Designing a minibinder against an Anolis C-type lectin

The target, a C-type lectin from Anolis: MARKRVFHLSLCTFLITSLFFRGFEAGVCPENWIQNQNSCFGVILQKLSWPEAEIDCQTYGKHGHLASFQTKSEWDLVAKYVVANFKDVEDIWVGLEDSRRTRQWTWVDRTPLTFFPWNIGEPNNKGGKEYCAHTTIGEGYKKLNDANCEIFKSYLCKSRLL

The 64-residue starting binder: MTEEEYKKGVEEFKKGKMDPEFKKELLKLSPEEFKEERLELAKLNPKATKKLTKEFLEEVRKRQ

Backbone model:
Amino acid sequence: MARKRVFHLSLCTFLITSLFFRGFEAGVCPENWIQNQNSCFGVILQKLSWPEAEIDCQTYGKHGHLASFQTKSEWDLVAKYVVANFKDVEDIWVGLEDSRRTRQWTWVDRTPLTFFPWNIGEPNNKGGKEYCAHTTIGEGYKKLNDANCEIFKSYLCKSRLL
Amino acid sequence: MTEEEYKKGVEEFKKGKMDPEFKKELLKLSPEEFKEERLELAKLNPKATKKLTKEFLEEVRKRQ
């Protein structure tokens, strides 16, 4: 009886402490953002250049950046979120850039480049100065295009849970 | 940076000139501080502010 009671109490104590600790430290996503695992994603309707958008994203939550994507599942979830909630949005900046102008695209948050669904014929570097990536309404927000980083677009931020 | 030095930097920035010490101080700001400062600088010289914003982003990347 005593050994069994002590074992169950210790297990419950660990579980309660873990949940309590996570509950106080676990954040929530900002209002009107969605969660995927430990990440939050949100559309910012204000139109900014790509560098300005990245700076603004860095002010949201913990480790805020223009959004990166690691899987098709994550990408599709976010595309659905945009379609469902932002009917007047056209192009949306994401965190993919060719910052060194070498056609070596990278996520600005330095996560691995394992998923990057370019639209057919993209990146095309149209005009010779297209070093930033966006998604667009025409493909249901499921494909990437490159564009001039100075163009003003709405943007997608990604942060960790607070 | 003294208030006098800041005002001088702002006047030069308005004219499209970037005082090196003024820029150095701006590049030390946190992203939140820079966002606020950028709003004011953009009113004075939008083109120079776009250039500064790119430089600030590069500086932030170096800190990571």

The site centers on the target helix running from Trp50 to Thr59 and the loops around it. From the binder's helix 3, Lys35 and Arg38 form salt bridges with target Asp56 and Glu52. From helix 4, Thr53, Phe56 and Leu57 cover target Pro51 and Ile55, while Lys54 and Arg61 pair with target Glu150 and Glu97.

Nothing here is measured at the bench; every structure and outcome is a computed prediction. Each design is built on the best one so far, the incumbent, and compared with it.

Design 1. F56L+Q64E is set against the starting binder, and its predicted binding is inferior. Binder Phe56 rests against target Ile55, and Gln64 hydrogen bonds to the backbone of target Arg110. Leucine offers less surface, and glutamate lacks the amide donor. Either could matter, but the variant cannot be placed reliably, so its contacts are unknown. The start remains the incumbent.

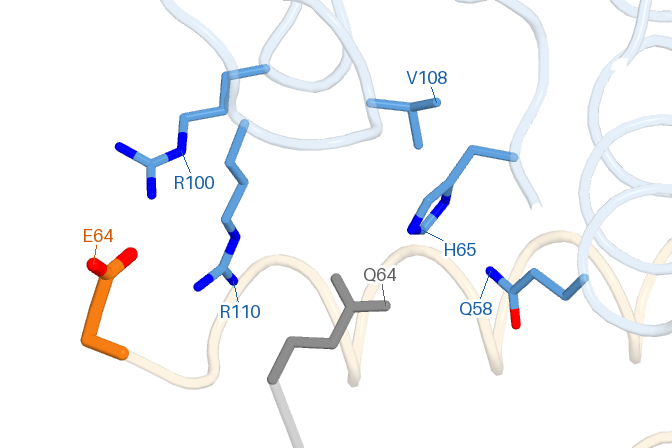
Q64E overlaid on the earlier pose near target Val108 and Arg110, with the old side chain gray, the new one orange and target residues blue. In every panel, a dashed line is a polar contact in that particular model; the text follows the consensus of the predictions, so the two can differ.

Design 2. For E32I+L57I, predicted affinity is compromised. Binder Glu32 only grazes target Thr59, whereas Leu57 nestles among target Trp50, Pro51, Glu54 and Ile55. Isoleucine branches closer to the backbone and may fit that patch less well, though the paired substitutions and an uncertain pose leave the cause open. Neither is kept.

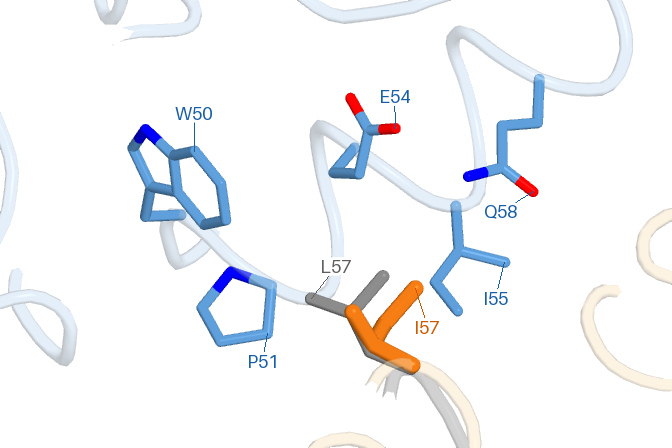
L57I overlaid on the earlier pose, with target Trp50, Pro51, Glu54 and Ile55.

Design 3. Next is F56L+L57W, and the predicted call is reduced binding. This shrinks the binder side chain on target Ile55 and puts a bulky indole where Leu57 meets target Trp50 and Pro51. No dependable pose emerges. Crowding is plausible, but F56L, also present in design 1, could be responsible. The incumbent stays.

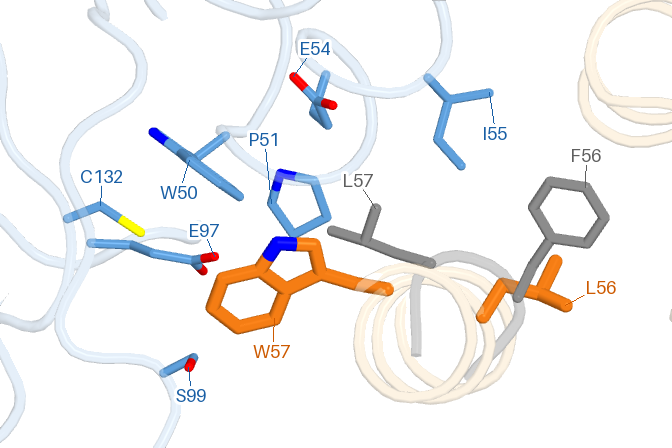
L57W and F56L overlaid on the earlier pose, near target Trp50, Pro51 and Ile55.

Design 4. Per the model, F56Y+R61A probably leaves recognition of the target about the same. Tyrosine retains the ring that meets target Ile55, while alanine cannot make binder Arg61's salt bridge to target Glu97 or its hydrogen bond to the Arg110 backbone. Those links may be dispensable, or the substitutions may offset each other; the pose is too uncertain to tell. The pair is not adopted.

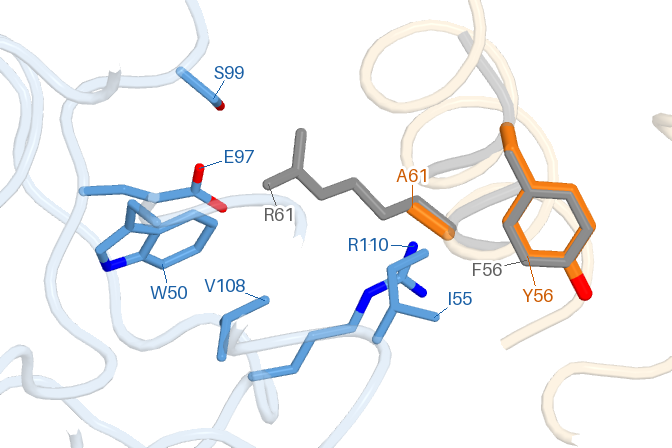
R61A and F56Y overlaid on the earlier pose, with target Ile55, Glu97 and Arg110.

Design 5. A42R+K50F is compared with the incumbent, and its computed binding is superior. Binder Ala42 has no consistent contact, but Arg42 reaches target Phe152, previously touched by Lys50. The new Phe50 lies against target Ser49, Pro51 and Glu150. The binder shifts, losing the Lys54 salt bridge to target Glu150 and bringing its Lys35 near the like-charged target Arg22. The added packing presumably outweighs these costs, though neither substitution can be credited alone. This becomes the incumbent.

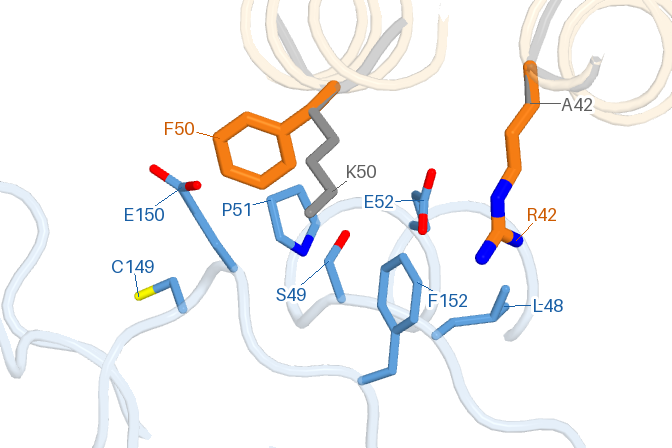
K50F and A42R, with the old binder overlaid on the new pose, near target Ser49, Pro51, Glu150 and Phe152.

Design 6. With L57K, expected affinity is severely compromised. In the incumbent, binder Leu57 contacts target Pro51, Glu54 and Ile55; with lysine, the model finds no trustworthy arrangement. Despite the nearby glutamate, this spot seems to need a compact hydrophobe, probably because a partly buried charge is costly. Leu57 stays.

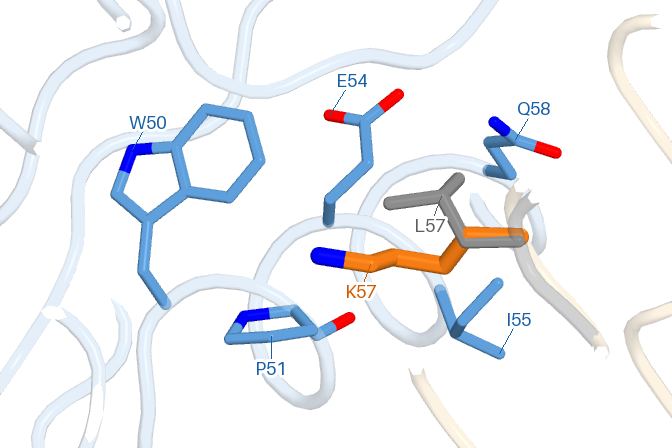
L57K overlaid on the earlier pose, with target Pro51, Glu54 and Ile55.

Design 7. On to E25I+E36D, where the predicted call is weaker binding. Neither binder glutamate has a lasting target contact, and the variant's placement is uncertain, so contacts do not explain the result. Aspartate favors helices less than glutamate does, which might unsettle helix 3. Both substitutions are dropped.

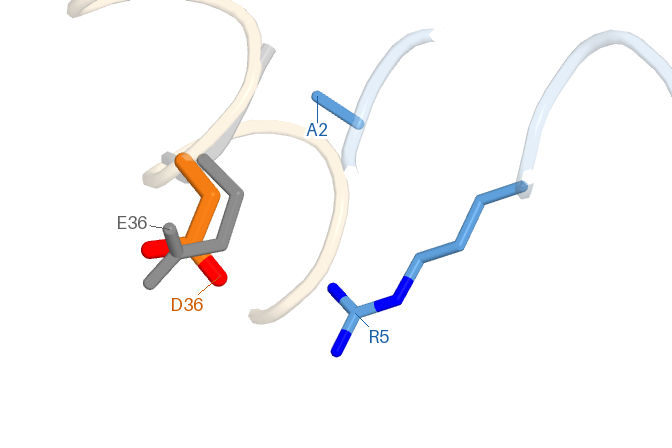
E36D overlaid on the earlier pose, near target Ala2 and Arg5.

Design 8. According to the model, E37Q probably impairs recognition greatly. Binder Glu37 touches Val6 near the target's N-terminus, and the variant has no reliable pose. Glutamine keeps the size but removes the charge, suggesting an electrostatic role, although a valine contact cannot account for that. Glu37 is retained.

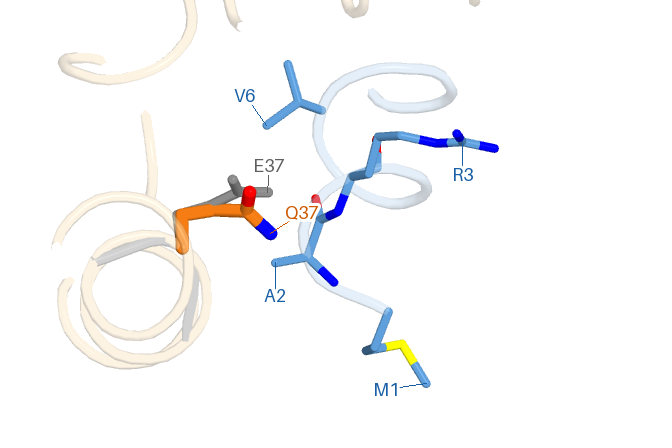
E37Q overlaid on the earlier pose, near target Arg3 and Val6.

Design 9. E33K+R61Q goes up against the incumbent, and its predicted binding is far inferior. Binder Glu33 just brushes target Leu9, and Arg61 pairs with target Glu97. The variant, which cannot be positioned with confidence, reverses one charge and removes the other. Since design 4 loses Arg61 with little net change, the salt bridge alone is a doubtful explanation. The incumbent stands.

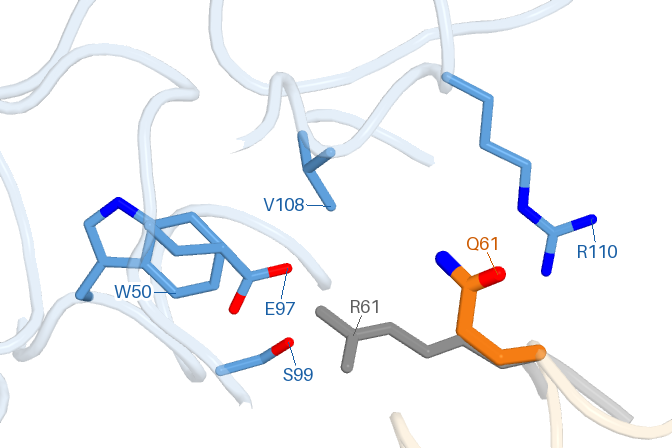
R61Q overlaid on the earlier pose, with target Glu97 and Arg110.

Design 10. For V60P, modelled affinity falls sharply. Binder Val60 makes only glancing contact with target Gln58, but it sits in helix 4 between Leu57 and Arg61. Proline lacks the backbone NH that a helix needs, so distortion is the likely reason, though no clear pose is available to show it. Val60 stays.

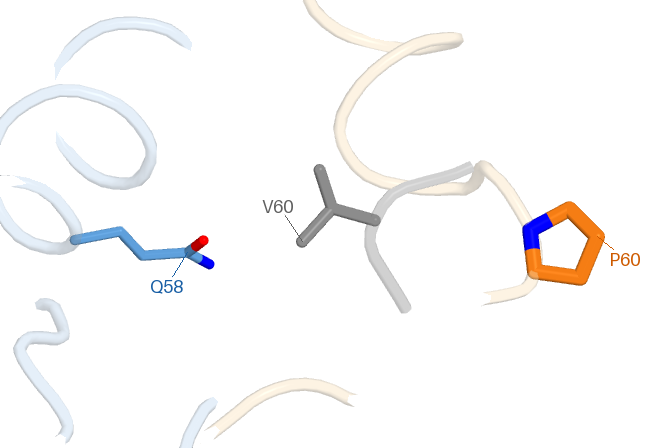
V60P overlaid on the earlier pose, beside target Gln58.

Design 11. Next comes R42L, and the predicted call is much weaker binding. Binder Arg42 lies against target Phe152, which might look like a good partner for leucine, yet the variant has no convincing placement. With target Glu52 nearby, this position may favor a longer side chain with a polar tip. Arg42 is kept.

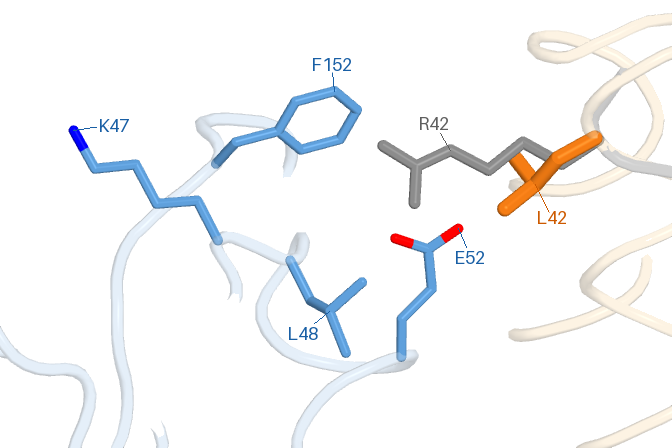
R42L overlaid on the earlier pose, with target Leu48, Glu52 and Phe152.

Design 12. Per the model, T53A+K54Y probably enhances recognition greatly. Binder Lys54, touching only target Pro51 at this stage, gives way to a tyrosine that spans target Trp50, Pro51 and Cys149. Ala53 keeps threonine's contact with target Pro51 but not with Glu52. The pose shifts, and binder Lys35 no longer sits near target Arg22. A ring plausibly suits this nonpolar patch, and alanine may allow a closer approach, but their shares cannot be separated. Both carry forward in the new incumbent.

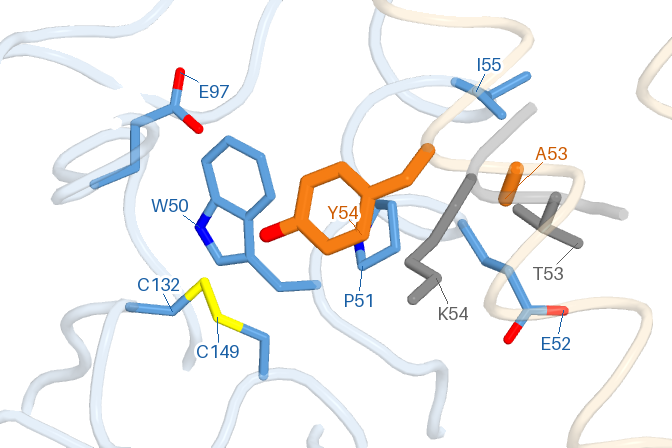
K54Y and T53A, with target Trp50, Pro51, Glu52 and Cys149.

Design 13. E40F+T49S is set against that incumbent, and its computed binding is inferior. Binder position 40 has no persistent target contact as either residue, and position 49 skims target Glu52 both before and after. The contacts offer no explanation, and neither substitution is kept.

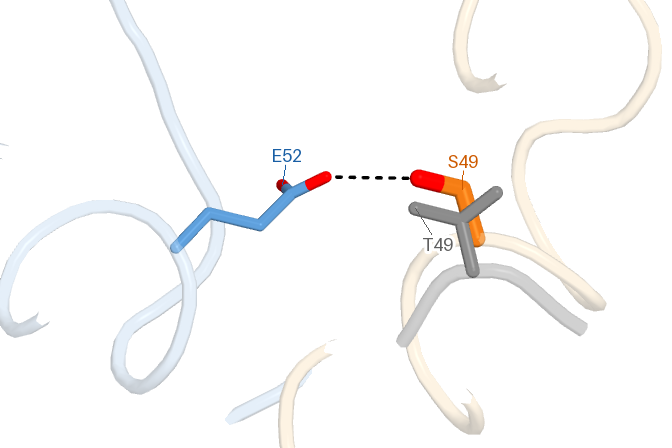
T49S beside target Glu52.

Design 14. With E40Q+F50L, predicted affinity is heavily compromised. Binder position 40 again stays out of the interface. Phe50 covers target Ser49, Pro51, Cys149 and Glu150, while Leu50 reaches only Glu150. As the binder shifts, its Ala53 loses target Pro51 and its Tyr54 loses Trp50 and Cys149. This suggests the phenyl ring helps seat its neighbors, although E40Q may contribute. The incumbent is unchanged.

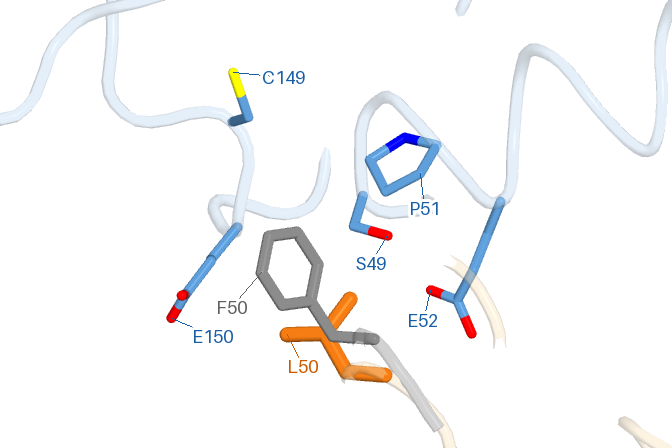
F50L with target Ser49, Pro51, Cys149 and Glu150.

Design 15. Now R38M, where the predicted call is much stronger binding. Binder Arg38 touches target Leu48 and forms a salt bridge with Glu52. Methionine gives up that bridge and lies against target Glu52 and Ile55. In the shifted pose, binder Arg42 takes over both the Leu48 contact and the bridge, and Ala53 gains contact with target Glu52. The likely benefit is extra hydrophobic packing while the glutamate still has a partner. This is the new incumbent.

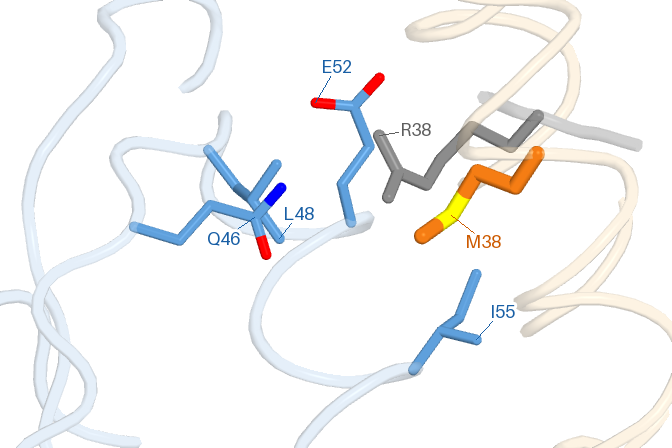
R38M with target Leu48, Glu52 and Ile55.

Design 16. In the model, R42Q probably leaves recognition essentially intact. Binder Arg42 hydrogen bonds to the backbone of target Lys47, touches Leu48 and pairs with Glu52. Gln42 instead hydrogen bonds to target Glu52 and rests on Phe152. The pose moves, with binder Glu37 meeting target Arg5 and Tyr54 leaving target Cys149. A neutral hydrogen-bond donor apparently suffices, which leucine in design 11 could not supply. With no clear gain, Arg42 stays.

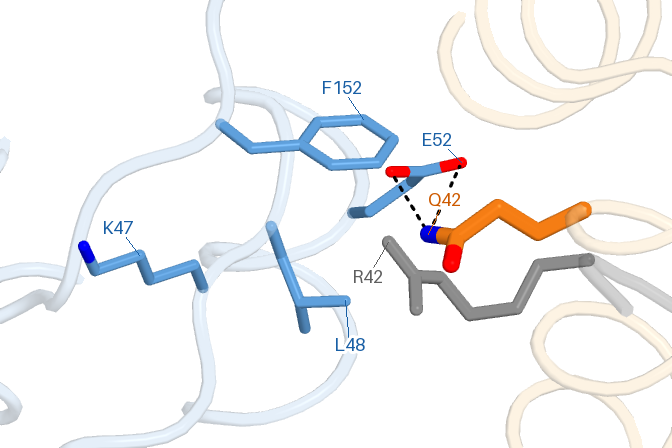
R42Q with target Lys47, Leu48, Glu52 and Phe152.

Design 17. F34Y+A53R is compared with the incumbent, and its predicted binding is far inferior. Binder Phe34 contacts target Ile55, and Ala53 sits against target Pro51 and Glu52. Arginine may be too large for that gap, or the tyrosine hydroxyl may be unwelcome beside Ile55. Without a credible pose, the cause stays unresolved, and both are discarded.

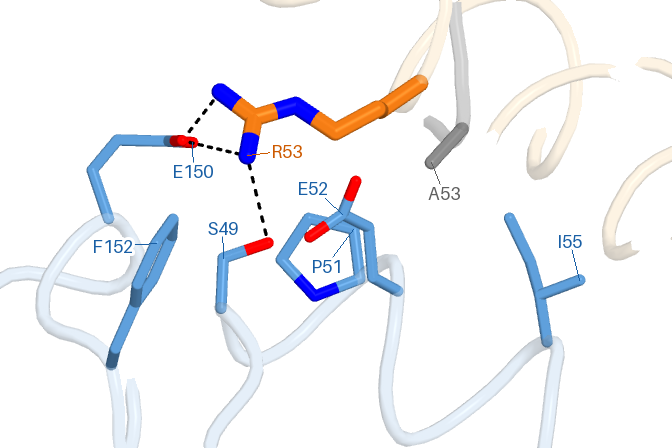
A53R overlaid on the earlier pose, near target Pro51, Glu52 and Ile55.

The best overall is design 15, carrying R38M+A42R+K50F+T53A+K54Y. It is predicted to bind far better than the start, with a confidently modelled interface.

Its sequence: MTEEEYKKGVEEFKKGKMDPEFKKELLKLSPEEFKEEMLELRKLNPKATFKLAYEFLEEVRKRQ

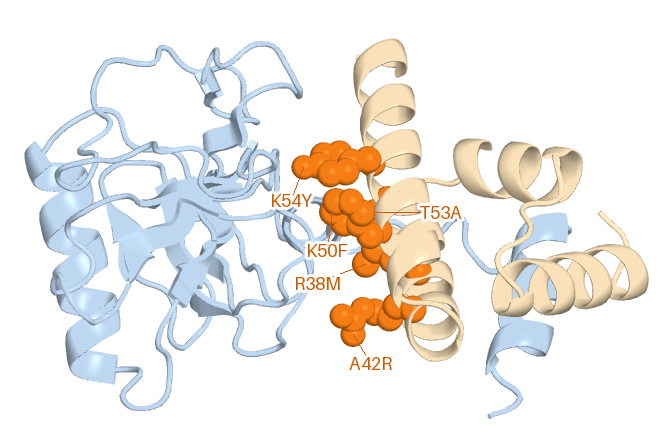
The whole final complex, with the target pale blue, the binder pale orange and side chains that differ from the start as orange spheres.

The predictions favor a binder that covers the target's Trp50, Pro51, Ile55 and Cys149 with well-fitted, largely nonpolar side chains. That means aromatic rings at binder positions 50 and 54, a small residue at 53, leucine at 57 and methionine at 38, with Phe34 and Phe56 also against target Ile55. Several of these preferences rest on paired substitutions. Around that core, binder position 42 favors arginine or glutamine to engage target Glu52. Binder Lys35 and Arg61 keep their salt bridges to target Asp56 and Glu97, though neither is shown to be essential.

The predictions argue against lysine at binder position 57, leucine at 42, proline within helix 4 and neutralizing Glu37, and more tentatively against shrinking Phe50 or putting a bulky residue at 53. They also favor giving up a salt bridge when packing improves and a neighbor can take over the charged partner.